Side-chain changes in a minibinder for the copper chaperone PCu(A)C

The target was the copper chaperone PCu(A)C: MKTLLILASALILSTGIATAHDYTVGNLEIMHPMAFETPKMAKAGAGFLTITNTGDTDDVLLEVRADFPKVEVHTTEESDGVARMMHVDNLPIPAGETVELAPGGYHVMFMGLEAPFEDGQKIPATLIFENAGEVEVTFNVEVRPEDGESMDHSNH

The starting design was a 91-residue minibinder: ENLKFPVKFKKKDGEIVEFTEESVKEIKEYLEEIKKLSKEKAEKEFSDIYTKAYVFYLALLGKDKKYENYKKVIKYILKLLEEKYRDFLNQ

Co-folded model of the target and the binder:
């Protein structure tokens, strides 16, 4: 019966697509920690991830810790058509919401690089949440998108 | 980069400015002054300026089209810094 083989194939594809989160800590689901390659001259790199709070209690990202002189969460604010980067001390993760750290928004800044980030490099980090506690994650270094190319965050 | 001058864009304070061939000349003159520092200090200044421009370019990545001219200018400056640093290393 060829119907069962088609069903099995659909289940396999669904299973491959259903990797919706990479890490769990408490009620938080963390998806796709990644960073861009850096130019050789740059001493800073940017990291991105998605955090979903599946619980009924608000949480806060207090710190990202990694083996660099300085690691901070930054945001880009827009006022009167002017973009500004600002340090964020505490990033709220409201109950039942998804917070996306993405280009042009919130991002992790890794500062004081001694060597550039290269495609395929793995950057270990610890995320510290007020309620959920600590979780160790890996930011995977990927090729920087070209000008005009959009990143599709909904498929991560 | 094949940037067509002038390029108009909005600064952080909302002022509209032009990026021109004269702007490029002024940047190049500044970078020539950096090259007069000791080798260690010049390398640090190139790296610091480049890193600030690169971080700002990343902040503009994914922003909508109204920042396209600003992204083009920053990208041009990054390429210019790379060129001038390479020339400095070959002295």
């Amino acid at each position: 019966m060829k119907t069962l083989l088609i069903l099995a194939s659909a289940l396999i594809l669904s299973t491959g697509i259903a990797t919706a989160h990479d890490y769990t800590v408490g009620n938080l689901e963390i998806m796709h920690p990644m960073a861009f390659e850096t130019p050789k001259m740059a001493k800073a790199g940017a990291g991105f991830l998605t955090i979903t709070n599946t619980g009924d209690t608000d949480d806060v990202l207090l710190e990202v810790r990694a083996d660099f002189p300085k690691v901070e969460v930054h945001t880009t604010e827009e006022s009167d058509g002017v973009a500004r980067m600002m340090h964020v001390d505490n990033l709220p993760i409201p109950a039942g919401e998804t917070v996306e750290l993405a280009p042009g928004g919130y991002h992790v800044m890794f500062m004081g690089l001694e060597a550039p980030f290269e495609d395929g490099q793995k950057i270990p980090a610890t995320l510290i949440f007020e309620n959920a506690g600590e979780v160790e994650v890996t930011f995977n270094v990927e090729v920087r998108p070209e000008d005009g190319e959009s990143m599709d965050h909904s498929n991560h | 980069e094949n940037l067509k001058f002038p390029v108009k864009f909005k600064k952080k304070d909302g002022e509209i400015v032009e990026f021109t061939e004269e702007s490029v000349k002024e940047i190049k003159e500044y970078l020539e002054e950096i090259k007069k520092l000791s080798k260690e200090k010049a390398e640090k200044e190139f790296s610091d300026i480049y890193t600030k421009a690169y971080v700002f370019y990343l902040a503009l990545l994914g922003k909508d089209k109204k920042y396209e001219n600003y992204k083009k200018v920053i990208k041009y400056i990054l390429k210019l810094l790379e060129e001038k640093y390479r020339d400095f290393l070959n002295q």

The site on the target took in a loop carrying P39, M41, A42 and K43, strands carrying E78 and V82 through H87, and loops around G104 and D147. All structures and outcomes here were computed, and none was checked by experiment.

Let's talk first about G62V/L81F. The binder's G62, in a loop, grazed target P103, and L81, in helix 3, grazed target M41. The pair was predicted to hurt binding. No reliable pose emerged, and the effects of the two substitutions could not be separated.

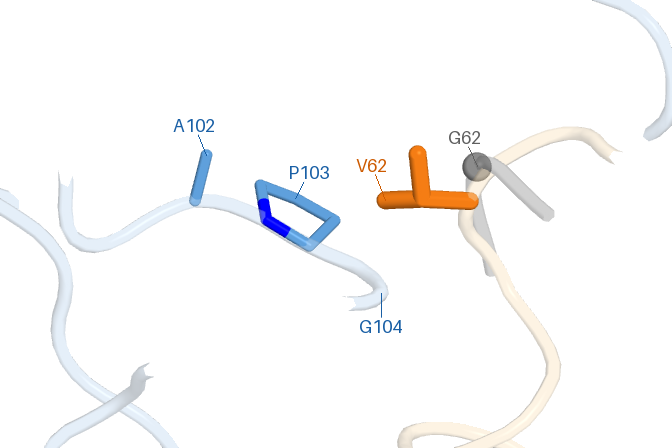
G62V is overlaid on the earlier pose near target A102, P103 and G104, with the old residue gray, the new one orange and the target's residues blue. Here and below, any dashes link polar atoms that lie close in one sampled model; only those that persist from model to model count as bonds in the text.

Trial 2 made S47L/Y54R in helix 2. S47 had brushed target M41 and K43, while Y54 had rested on target T38, P39 and A42 and hydrogen-bonded to the backbone of E37. The predicted outcome for target engagement was a loss. The variant could not be placed with confidence, and either substitution might have been responsible.

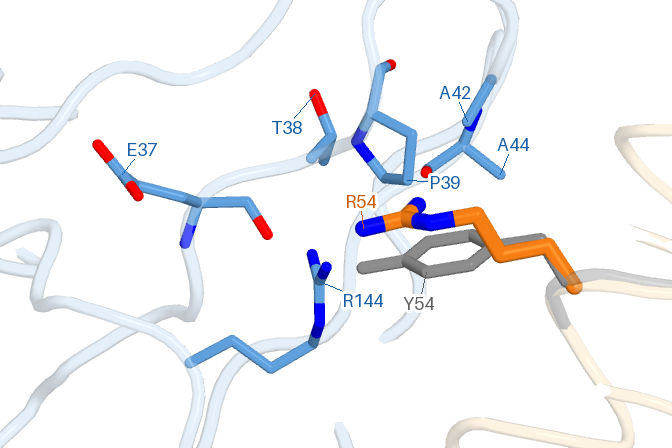
Y54R is overlaid on the earlier pose near target E37, T38, P39 and A42.

Trial 3 made L60K, at a helix 2 leucine that only just reached target A83. Benchmarked against the starting design, it ranked lower for predicted binding. It had no dependable pose, and so faint an original contact did not explain the drop.

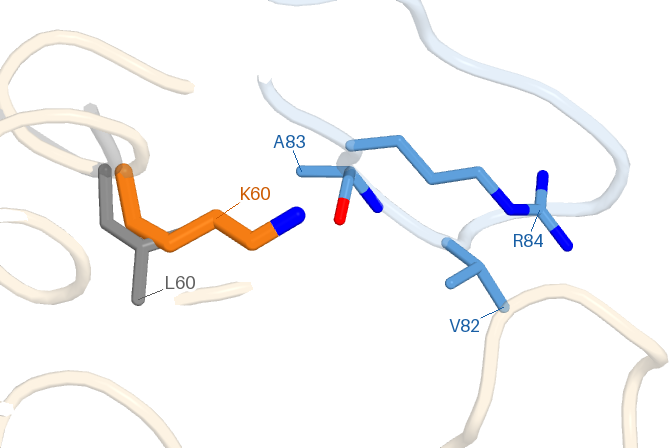
L60K is overlaid on the earlier pose near target V82, A83 and R84.

Trial 4 made Y54R alone, replacing the ring that lay against target T38, P39 and A42. Once it was in the sequence, expected affinity was far lower. No convincing pose remained. A flexible, charged arginine was probably a poor replacement for an aromatic face against proline and alanine.

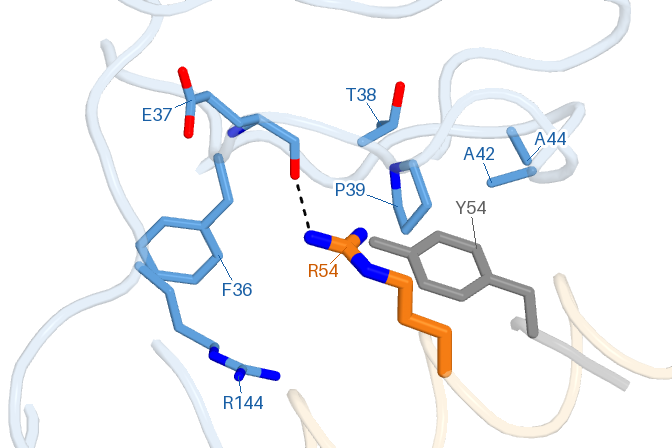
Y54R is shown with target E37, T38, P39 and A42.

Trial 5 brought us to E82K, at a binder glutamate in helix 3 that skimmed target P39 and M41. The charge reversal hurt modelled binding, so the start remained the best design so far. The pose was uncertain, and those light, nonpolar contacts offered no clear reason.

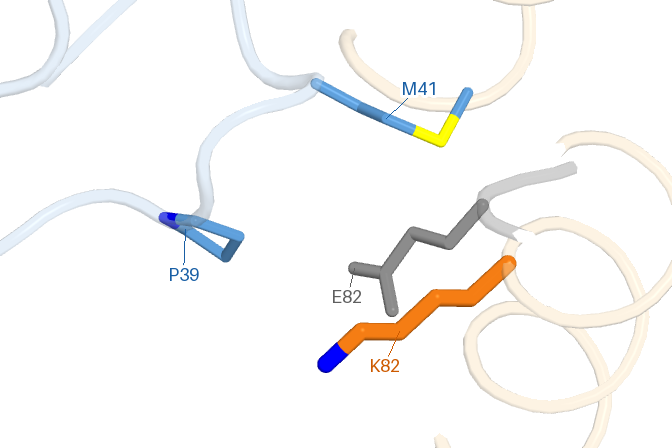
E82K is shown with target P39 and M41.

Trial 6 made S47K/Y57D in helix 2, where S47 lay lightly against target M41 and K43, and Y57 hydrogen-bonded to target D147. The outcome for computed engagement was an improvement, and both substitutions were carried forward. K47 leaned on target K43, and D57 formed a salt bridge with target R144. Elsewhere, binder A59 left target M85, and binder K75 came close to the like charge of R144. Either the added packing or the salt bridge could have accounted for the gain.

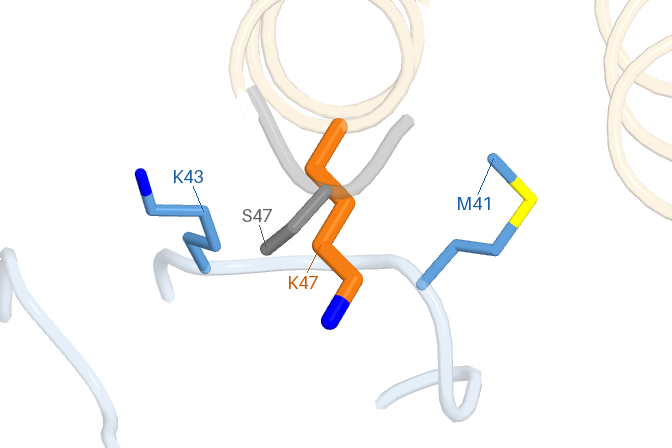
S47K is shown with target M41 and K43.

Trial 7 made D57Y, giving up the salt bridge to target R144. Set against the best design so far, the variant ranked about equally for predicted binding, so D57 stayed. The tyrosine grazed target D147, binder A59 regained target M85, and binder K75 was no longer near R144. Because this variant differed from the start only by S47K, the lysine appeared sufficient for the preceding gain.

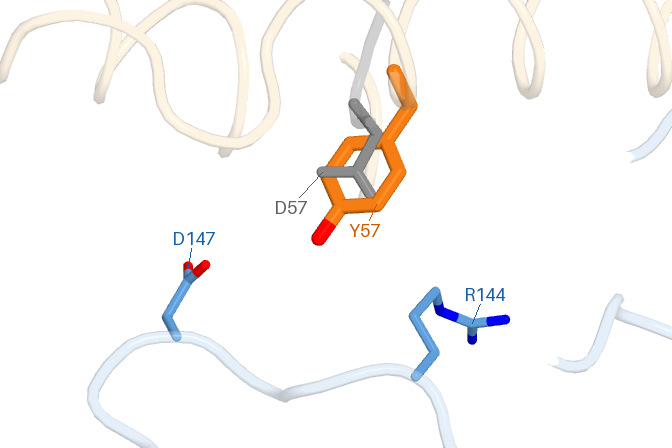
D57Y is shown with target R144 and D147.

Trial 8 made K12V in a binder loop. K12 had touched target V82 in the starting design but by now had no steady partner. With valine in place, expected affinity was higher, and the substitution was kept. V12 made only glancing contact with target S79 and V82. A small, uncharged side chain may have been easier to accommodate there, though the contacts alone said little.

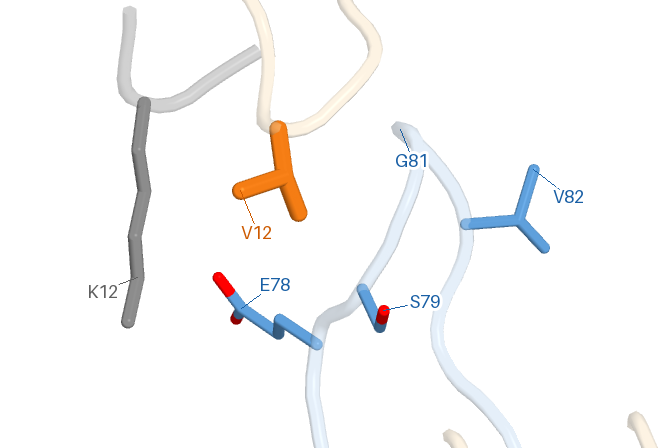
K12V is shown with target E78, S79, G81 and V82.

Let's return to D57Y, which trial 9 made with V12 present. D57 still paired with target R144 but also sat near the like charge of target D147. The substitution was predicted to help binding greatly, and it was carried forward.

Y57 itself only brushed target D147, but the binder shifted. In its first strand, K8 met target V82 and formed a backbone-to-backbone hydrogen bond with target A83, while binder F9 settled against A83. Binder K75 moved clear of target R144, and binder V55 and L61 lost their packing against target M85 and P103, respectively. The gain plausibly came from strand pairing and reduced charge repulsion. Since the same substitution had been neutral alongside K12, its benefit seemed to depend on V12.

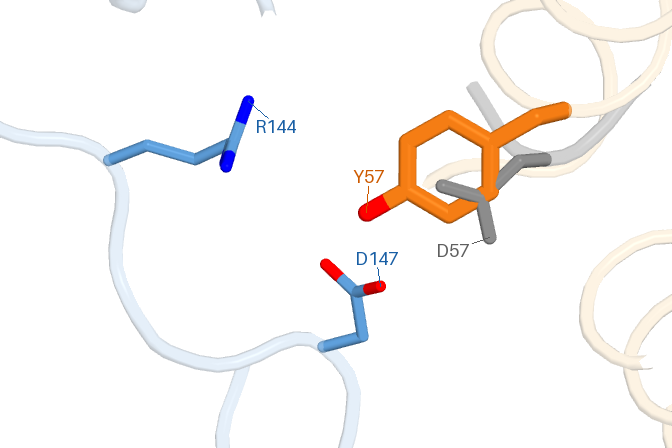
D57Y, in the design carrying V12, is shown with target R144 and D147.

Trial 10 made Y50M in helix 2, where the tyrosine lay across target P39, M41 and A42. The result for predicted engagement was a large loss. The variant had no reliable pose. Methionine kept the hydrophobic character, so the broad, rigid shape of the ring was probably what this loop favored.

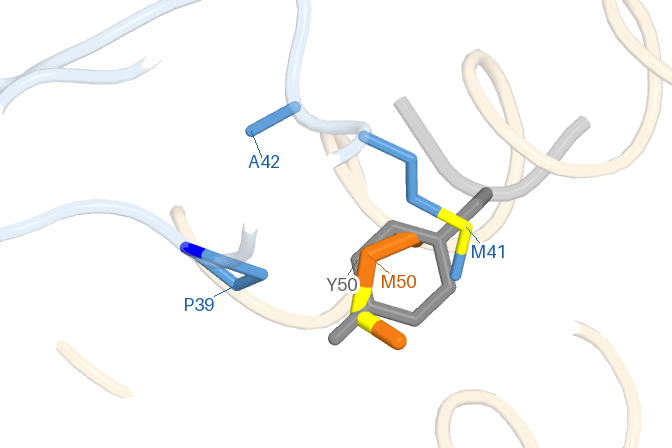
Y50M is shown with target P39, M41 and A42.

Trial 11 made K47R, at a lysine that now rested on target M41. Compared with the best design so far, it ranked far lower for computed binding. R47 hydrogen-bonded to the backbone of M41 and lay against target K43, but the pose shifted. Although binder V12 and V55 picked up contacts, K8 and F9 lost theirs with target V82 and A83. The new hydrogen bond apparently came at the price of the strand pairing.

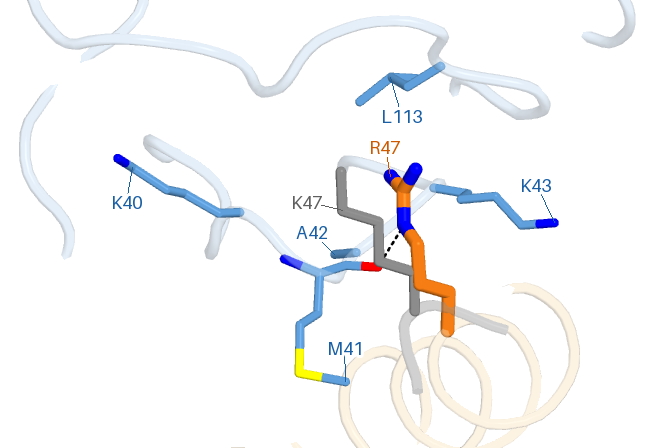
K47R is shown with target K40, M41, A42 and K43.

Trial 12 made Y54W, at a tyrosine now seated against target P39, A42 and A44. Once tryptophan was in the sequence, expected affinity was far lower. W54 kept P39 and A42, reached target R144 and hydrogen-bonded to the backbone of A44. Again the binder shifted, and its K8 and F9 lost their contacts with the target strand, suggesting that the larger ring did not fit the paired arrangement.

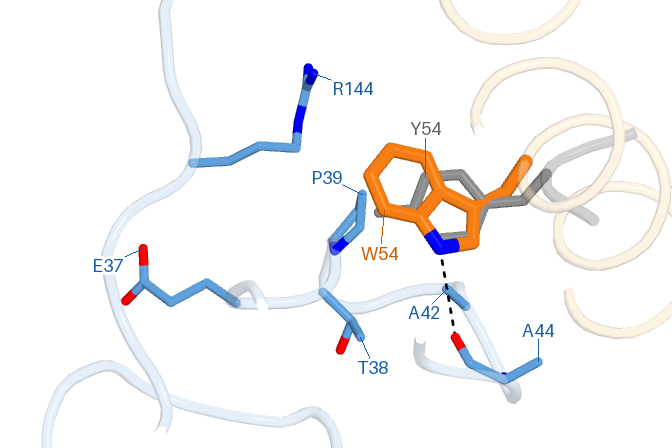
Y54W is shown with target P39, A42, A44 and R144.

Let's talk about Y54Q, which in trial 13 replaced the same ring over target P39, A42 and A44. It severely hurt predicted binding. No trustworthy pose was found. With arginine, tryptophan and glutamine all faring poorly, this spot seemed to need an aromatic ring of about tyrosine's size.

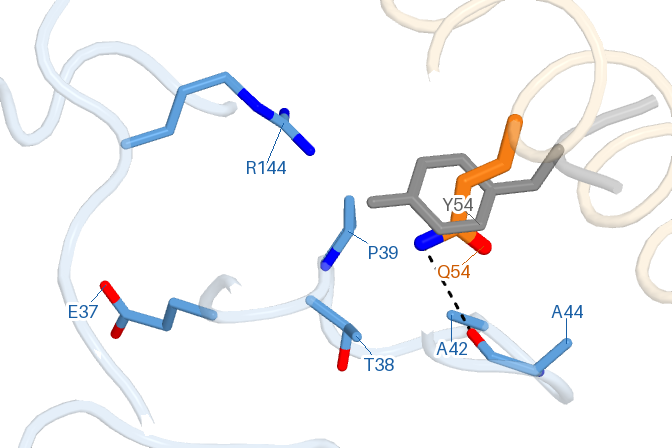
Y54Q is shown with target P39, A42 and A44.

Trial 14 made K47W, replacing the lysine against target M41. The outcome for modelled engagement was a large loss. The binder could not be placed reliably. Lysine had also outranked serine and arginine, perhaps because it offered reach without a bulky end.

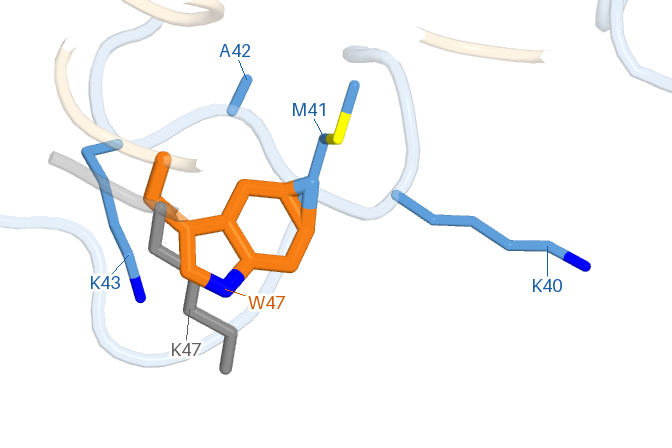
K47W is shown with target K40, M41, A42 and K43.

Trial 15 made K10M in the binder's first strand. K10 shared backbone hydrogen bonds with target A83 and M85 and lay against target R84, despite their like charges. Benchmarked against the best design so far, the variant ranked about equally for predicted binding, so K10 stayed. M10 kept the hydrogen bonds and packing without the like charge, and binder V55 regained target M85. The backbone probably mattered more here than the charge.

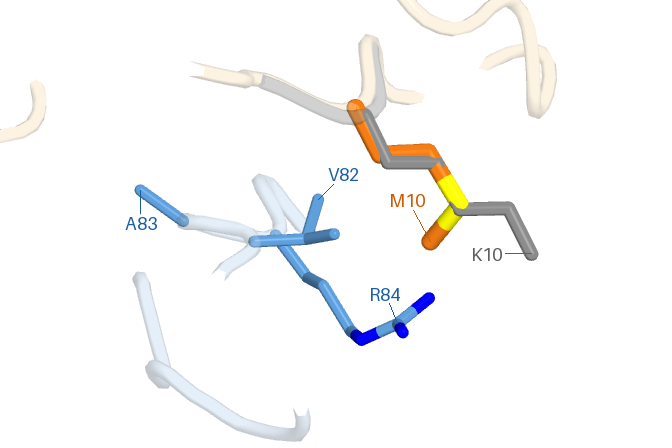
K10M is shown with target V82, A83 and R84.

The best design overall came from trial 9. It differed from the start only by K12V/S47K, ranked far above it for predicted binding, and had a confidently modelled interface.

Its sequence was: ENLKFPVKFKKVDGEIVEFTEESVKEIKEYLEEIKKLSKEKAEKEFKDIYTKAYVFYLALLGKDKKYENYKKVIKYILKLLEEKYRDFLNQ

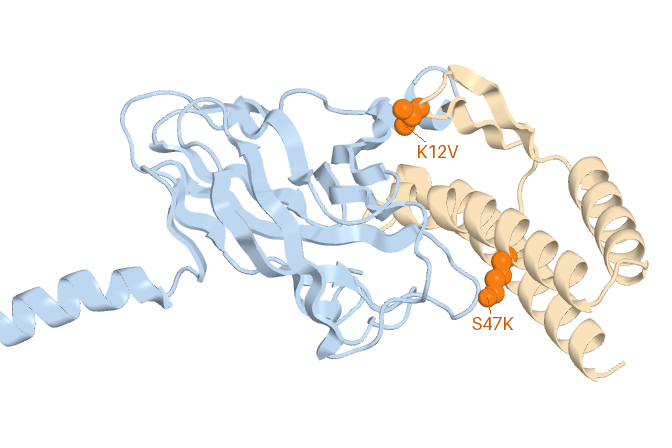
The whole final complex is shown with the target pale blue, the binder pale orange and the side chains from K12V/S47K as orange spheres.

So what did this target want from a binder? At the target loop from P39 to K43, the predictions favored tyrosines at binder positions 50 and 54 and a long, slender lysine at 47, supported by a salt bridge from binder D48 to target K43. Along target V82 to M85, they favored backbone pairing through binder residues 8 to 10, with either lysine or methionine at 10. That pairing appeared when tyrosine at 57 was combined with a small, nonpolar valine at 12, which ended up against target H74, M85, M86 and H87. Binder L58 and L61 added hydrophobic contacts with target M109 and F36, respectively.

The predictions disfavored flexible replacements for the rings at 50 and 54, a larger ring at 54, bulkier groups at 47, and lysine at binder positions 60 or 82. They also favored keeping the strand pairing over gaining a local hydrogen bond at the loop.